# Side-chain requirements of a minibinder directed at shikimate kinase

Shikimate kinase phosphorylates shikimate in the pathway leading to the aromatic amino acids. The site addressed here combined glycine-rich loops with helices bearing both hydrophobic and charged side chains.

The target sequence was: MNEKIYLTGFMGSGKTTVGQALGKAIGYQVIDTDQWIEQTYKTSISTIFEEKGEGYFRSLETEALRNLLNKRAIITTGGGIVVREENRQIMKQSGKVIFLDCEIEEVIRRTSMDHSRPLLKQKNKEQISAMFKERLPFYREADIQIDTTGKSILSLVEELKSLMLR

The starting binder, a three-helix protein of 79 residues, was: MSEMQWFLLEMIDKALERAEEAAREKPDSETAERLAKLRRIIEKQARIVENGEGTRKQDAQRFALVERFLKEIQQLAEQ

All structures and binding outcomes described here were predicted by computation, and none was measured. Each candidate carried several replacements and was compared with the parent sequence, the best design at that point. Residues of the kinase are identified as such, and all others belong to the binder.

1. Replacing tryptophan 6 with methionine and phenylalanine 7 with isoleucine gave a predicted loss. Met6 kept target Met11 and Met131 but gave up Gln127 and Ile128 of the kinase. Phe7 had rested against target Ile45, Phe49 and Phe57, of which Ile7 reached only Phe49. The smaller side chains probably filled these hydrophobic patches less completely.

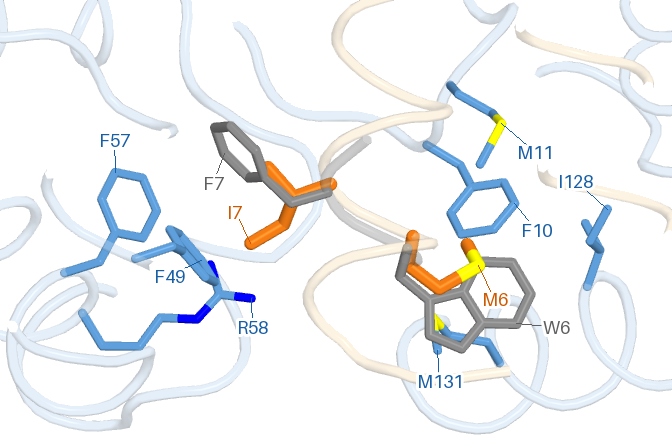
Tryptophan 6 to methionine and phenylalanine 7 to isoleucine near target Met11 and Phe49, with old side chains gray, new ones orange and target residues blue. Dashes in these pictures mark polar contacts in a single prediction; the discussion ignores those that don't recur across predictions.

2. Changing glutamate 10 to alanine, aspartate 13 to proline and alanine 60 to tyrosine produced a large predicted loss. No reliable binding arrangement emerged. Alanine could not reproduce the salt bridge from Glu10 to target Arg135, and proline may have distorted the first helix where Asp13 had hydrogen-bonded to the backbone of target Gly12.

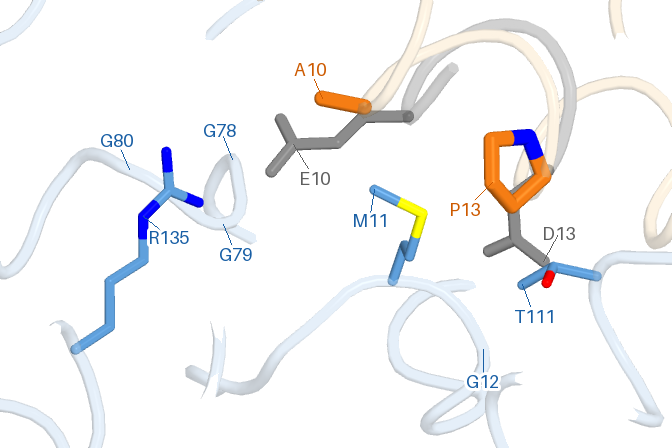
Aspartate 13 to proline and glutamate 10 to alanine, laid onto the parent's pose beside target Met11, Gly12 and Arg135.

3. With asparagine 51 changed to glutamate and phenylalanine 63 to methionine, the candidate outperformed the parent sequence in silico and took its place. Met63 covered target Ile45, Ser46 and Phe49 as the ring had, while Glu51 made no lasting contact. Elsewhere, Arg56 gained a hydrogen bond to the backbone of target Phe49 and a salt bridge to target Glu54. The benefit may thus have been indirect, and neither replacement could be credited alone.

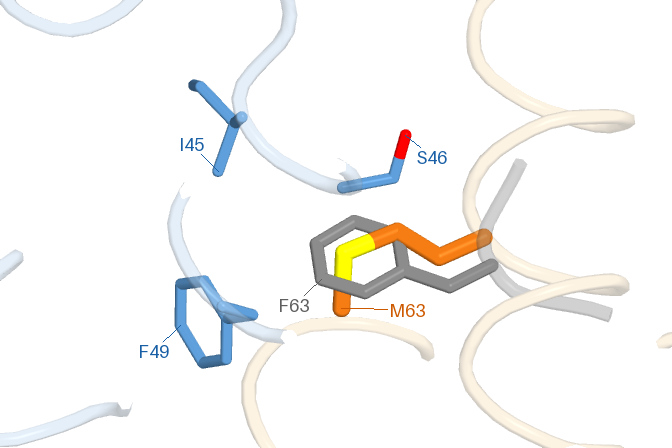
Phenylalanine 63 to methionine beside target Ile45, Ser46 and Phe49.

4. Converting glutamate 10 to histidine, lysine 14 to arginine and glutamate 43 to histidine was predicted to diminish binding sharply. The binder could not be placed with confidence. In the parent, Glu10 had hydrogen-bonded to the backbone of target Gly79, Lys14 had paired with target Asp32 and Asp34, and Glu43 had lacked a stable partner. Since arginine preserved the positive charge, losing the acid at position 10 seemed the likelier cause.

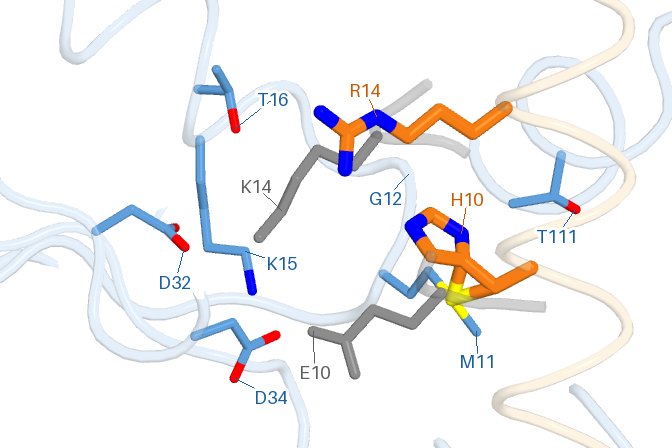
Glutamate 10 to histidine and lysine 14 to arginine near target Met11, Asp32 and Asp34.

5. The combination of methionine 4 to alanine, arginine 47 to alanine and glutamate 50 to lysine underperformed in silico. Ala4 still touched target Phe49, and Lys50 found new contacts at target Thr111 and Leu120. However, position 47 left target Arg117, and Arg56 lost both of its recently acquired interactions, which may have outweighed the additions.

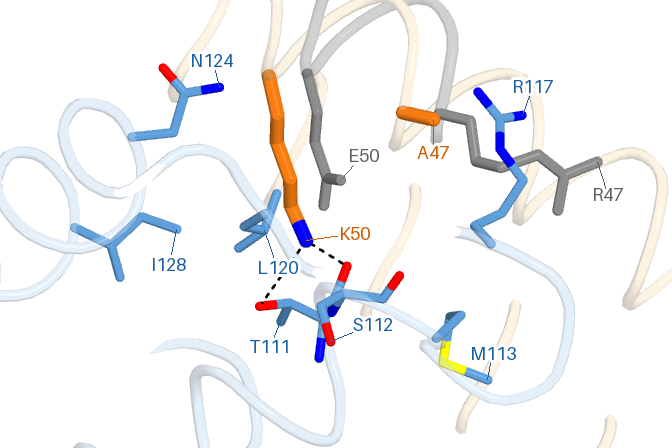
Glutamate 50 to lysine and arginine 47 to alanine near target Thr111, Arg117 and Leu120.

6. Changing methionine 1 to threonine, glutamate 50 to tyrosine and alanine 64 to tyrosine led to a predicted loss. Tyr50 hydrogen-bonded to target Thr111 and lay against target Leu120 and Ile128, while positions 1 and 64 stayed peripheral. The contacts did not explain the decline.

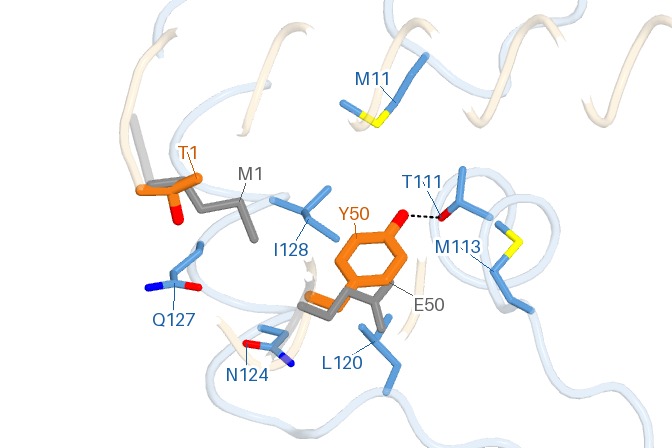
Glutamate 50 to tyrosine and methionine 1 to threonine near target Thr111, Leu120 and Gln127.

7. The replacements methionine 4 to alanine, leucine 8 to valine and glutamate 43 to alanine brought a predicted gain, and all entered the parent sequence. Ala4 retained target Phe49, which Val8 now also reached, and Ala43 remained without a partner. The binder shifted, so that Glu10 formed a salt bridge with target Arg58 and the binder's Met11 met target Asp34. Smaller side chains plausibly let the first helix seat better, although Ala4 had also appeared in the underperforming candidate 5.

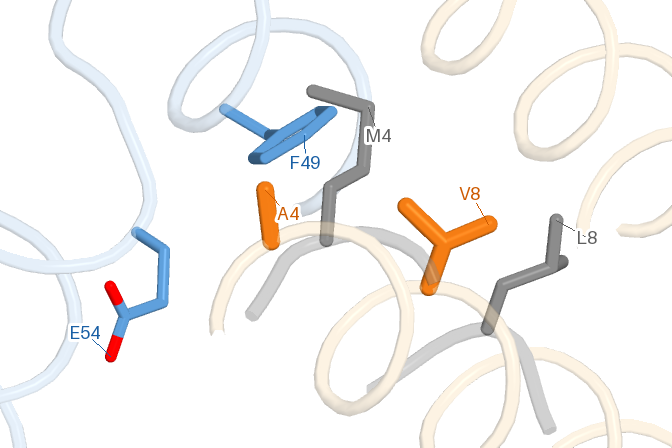
Methionine 4 to alanine and leucine 8 to valine beside target Phe49 and Glu54.

8. Converting tryptophan 6 to phenylalanine, methionine 11 to phenylalanine and glutamate 21 to leucine left predicted binding essentially unchanged, and the parent was retained. Phe6 kept target Met11 and Met131 while exchanging target Gln127 and Ile128 for Phe10 and Arg135, suggesting that a smaller ring could serve here. Phe11 held only target Ile45, and position 21 moved from target Gln20 to target Thr16 and Thr17.

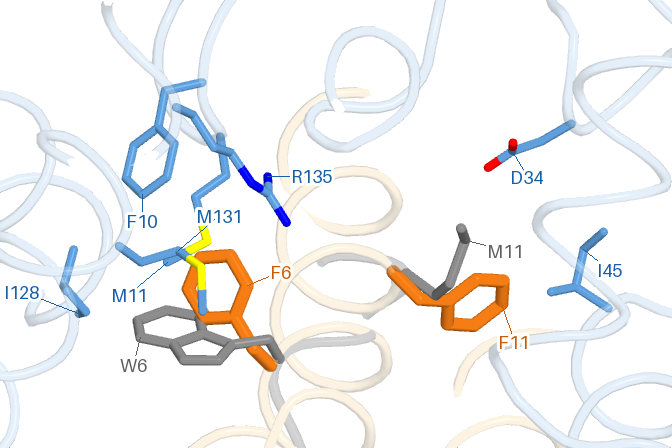
Tryptophan 6 to phenylalanine and methionine 11 to phenylalanine near target Met11, Ile45 and Met131.

9. A candidate carrying phenylalanine 7 to leucine, alanine 60 to isoleucine and glutamate 67 to tyrosine underperformed badly in silico. Leu7 held only target Phe49, as isoleucine had earlier. Tyr67 hydrogen-bonded to target Glu38 but abandoned glutamate's bonds to target Ser46, and Glu10 parted from target Arg58. Thinner hydrophobic packing and the loss of a polar anchor could both have contributed.

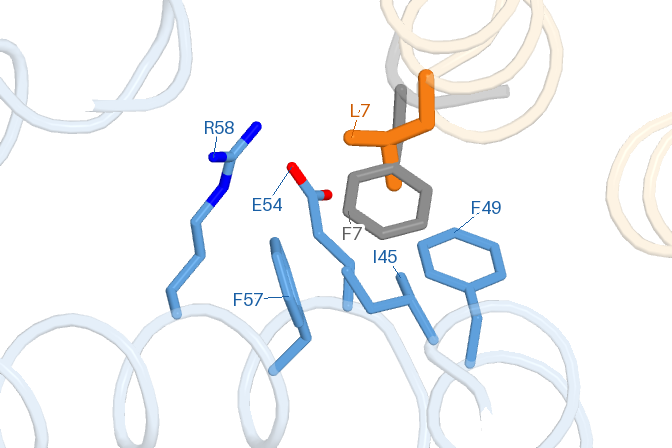
Phenylalanine 7 to leucine beside target Ile45, Phe49 and Phe57.

10. Changing aspartate 13 to leucine and lysine 57 to glutamine was predicted to diminish binding. Leu13 settled against target Met11 and Thr111, whereas aspartate had only grazed the kinase, and Gln57 largely withdrew from target Glu50. The binder shifted and Glu17 lost its hydrogen bond to the backbone of target Thr16, so the new packing may have come at the expense of existing contacts.

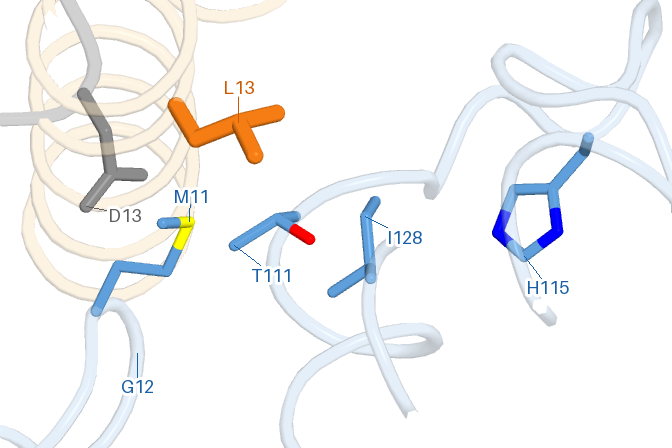
Aspartate 13 to leucine near target Met11, Gly12 and Thr111.

11. The pair alanine 64 to serine and glutamate 67 to histidine caused a large predicted loss, leaving no dependable model of the complex. Ala64 had scarcely met the kinase, whereas Glu67 had hydrogen-bonded to both the backbone and the hydroxyl of target Ser46. A carboxylate accepts such bonds well, and its removal was the more probable cause.

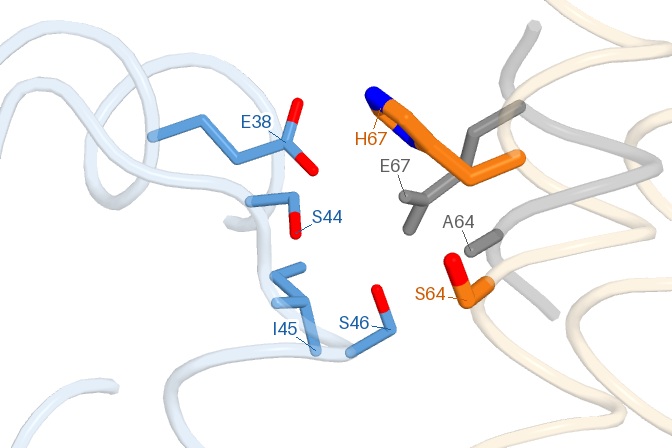
Glutamate 67 to histidine and alanine 64 to serine near target Glu38 and Ser46.

12. Converting glutamate 10 to aspartate and glutamate 50 to leucine proved neutral in silico, and neither was kept. In a shifted pose, the shorter acid traded salt bridges with target Arg58 and Arg135 for a hydrogen bond to the backbone of target Gly79. Compensation may have come from Glu3, which took over target Arg135, or from Leu50, which lay against target Leu120, Asn124 and Ile128.

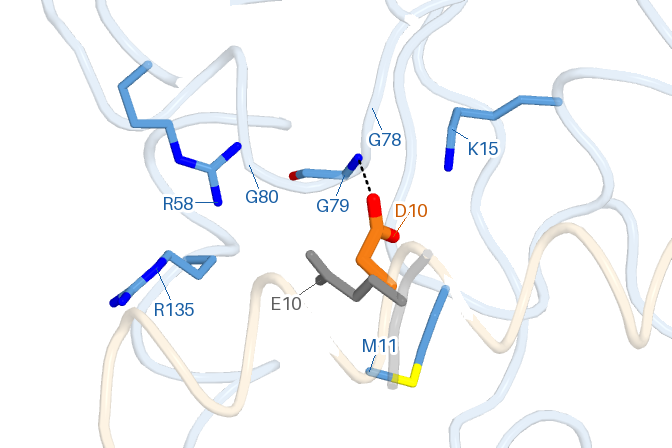
Glutamate 10 to aspartate among target Arg58, Gly79 and Arg135.

13. Changing glutamate 3 to histidine and arginine 56 to asparagine was predicted to diminish binding greatly. His3 removed a negative charge close to target Glu54, which might have been expected to help. Asn56, however, lost arginine's hydrogen bonds to the backbone of target Phe49 and Glu50, probably for lack of reach, and the bridge from Glu10 to target Arg58 also disappeared.

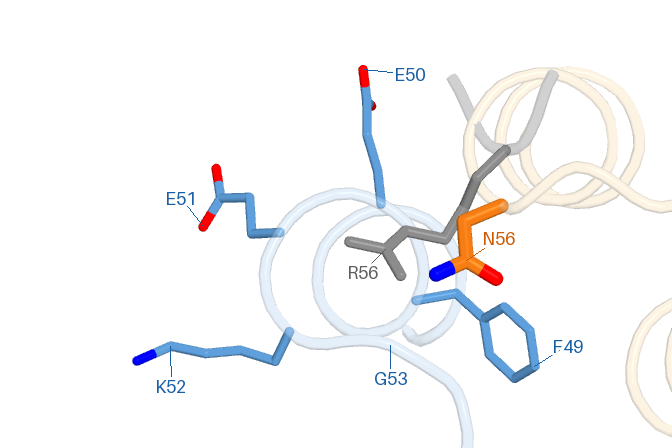
Arginine 56 to asparagine beside target Phe49, Glu50 and Gly53.

14. Together, lysine 14 to arginine, alanine 46 to tryptophan and methionine 63 to phenylalanine made no appreciable predicted difference, so the parent stood. Arg14 preserved the salt bridges to target Asp32 and Asp34 and added a hydrogen bond to target Thr16, perhaps offset by its approach to the like-charged target Lys15. Trp46 reached target Pro118, while Phe63 kept target Ile45 and Ser46 but missed target Phe49.

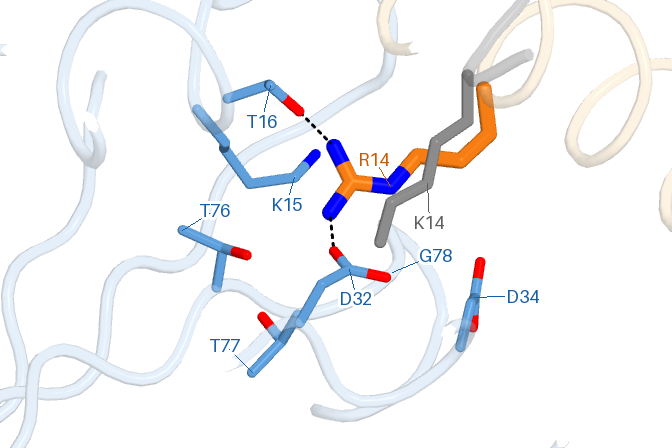
Lysine 14 to arginine near target Lys15, Thr16, Asp32 and Asp34.

15. The replacements arginine 18 to leucine and arginine 47 to tyrosine resulted in a large predicted loss. Arg18 had lain along target Gln35 and paired with target Glu38, whereas leucine touched target Thr16 instead. Position 47 had no persistent contact before or after, which pointed to the missing salt bridge as the main cost.

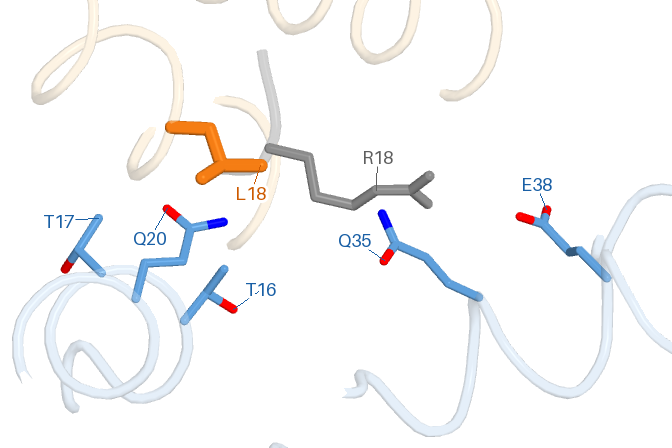
Arginine 18 to leucine near target Thr16, Gln35 and Glu38.

16. With phenylalanine 7 changed to tyrosine, methionine 63 to glutamate and glutamate 67 to aspartate, the candidate underperformed severely in silico. Its placement was too uncertain to assign contacts. A hydroxyl and a charge would presumably have been costly to bury against target Ile45 and Phe49, and the shorter Asp67 may not have reached target Ser46.

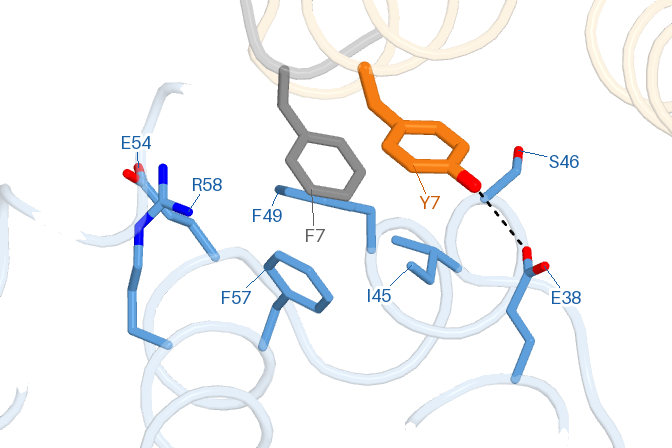
Phenylalanine 7 to tyrosine beside target Ile45, Phe49 and Phe57.

17. Converting glutamate 10 to aspartate, alanine 43 to glutamine and arginine 56 to valine gave a steep predicted loss. The binder shifted, Asp10 again exchanged its salt bridges for target Gly79, and Gln43 met target Met113. Valine's side chain could not hydrogen-bond to the backbone of target Phe49 and Glu50. Because Asp10 had been tolerated in candidate 12, the removal of Arg56 was the stronger suspect.

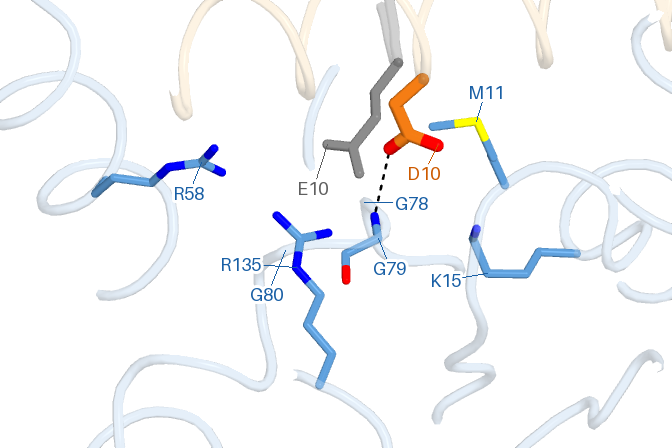
Glutamate 10 to aspartate near target Met11, Arg58, Gly79 and Arg135.

18. Changing lysine 14 to tyrosine and glutamate 21 to asparagine left the candidate level with the parent sequence in silico, and it was not adopted. Tyr14 rested against target Asp32 and Asp34 without salt bridges, while Asn21 left target Gln20 and hydrogen-bonded to target Thr17. The charge at position 14 therefore appeared dispensable, at least in this combination.

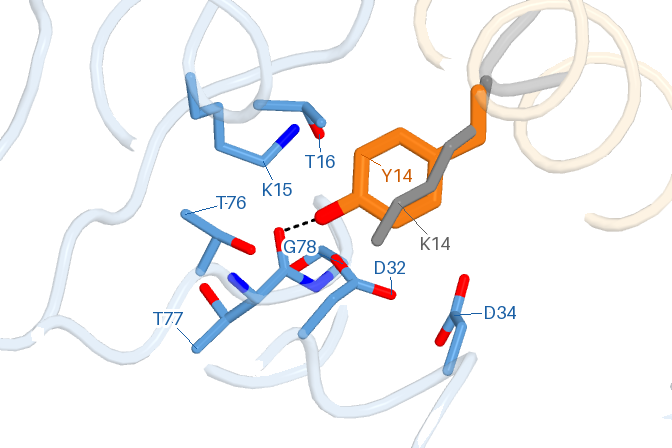
Lysine 14 to tyrosine beside target Asp32 and Asp34.

The best design overall was candidate 7, which far outperformed the starting binder in silico and had a confidently predicted interface. It carried methionine 4 to alanine, leucine 8 to valine, glutamate 43 to alanine, asparagine 51 to glutamate and phenylalanine 63 to methionine.

Its sequence was: MSEAQWFVLEMIDKALERAEEAAREKPDSETAERLAKLRRIIAKQARIVEEGEGTRKQDAQRMALVERFLKEIQQLAEQ

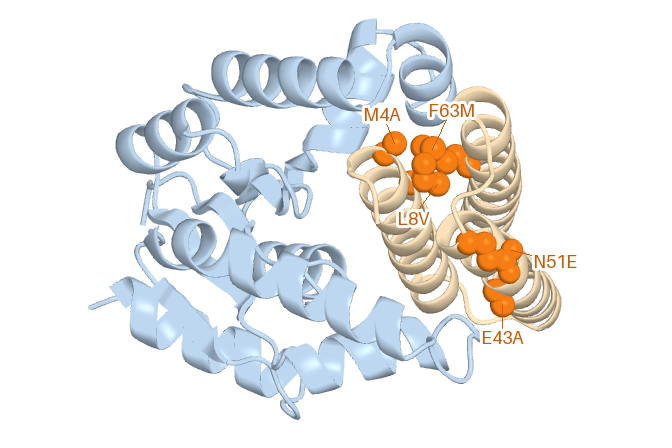
The final complex, with the target pale blue, the binder pale orange and side chains that differ from the start as orange spheres.

Because replacements were always combined, the preferences of individual positions remained inferences. The predictions favored an interface carried by the first and third helices. The patch formed by target Ile45, Phe49 and Phe57 suited phenylalanine at position 7, methionine or phenylalanine at 63, and compact nonpolar residues at 4 and 8, while an aromatic ring at 6 covered target Met11 and Met131. Around these, the predictions favored an acid at 10 near target Arg58 and Arg135, arginine at 18 for target Glu38, arginine at 56 for the backbone of target Phe49 and Glu50, and glutamate at 67 for target Ser46. Positions 14 and 21 were more permissive, and extra packing from position 50 brought no evident benefit. The changes to avoid, by the same predictions, were an aliphatic residue at 7, proline within the first helix, added polarity against the hydrophobic patch, and the loss of the long charged side chains at 18, 56 and 67.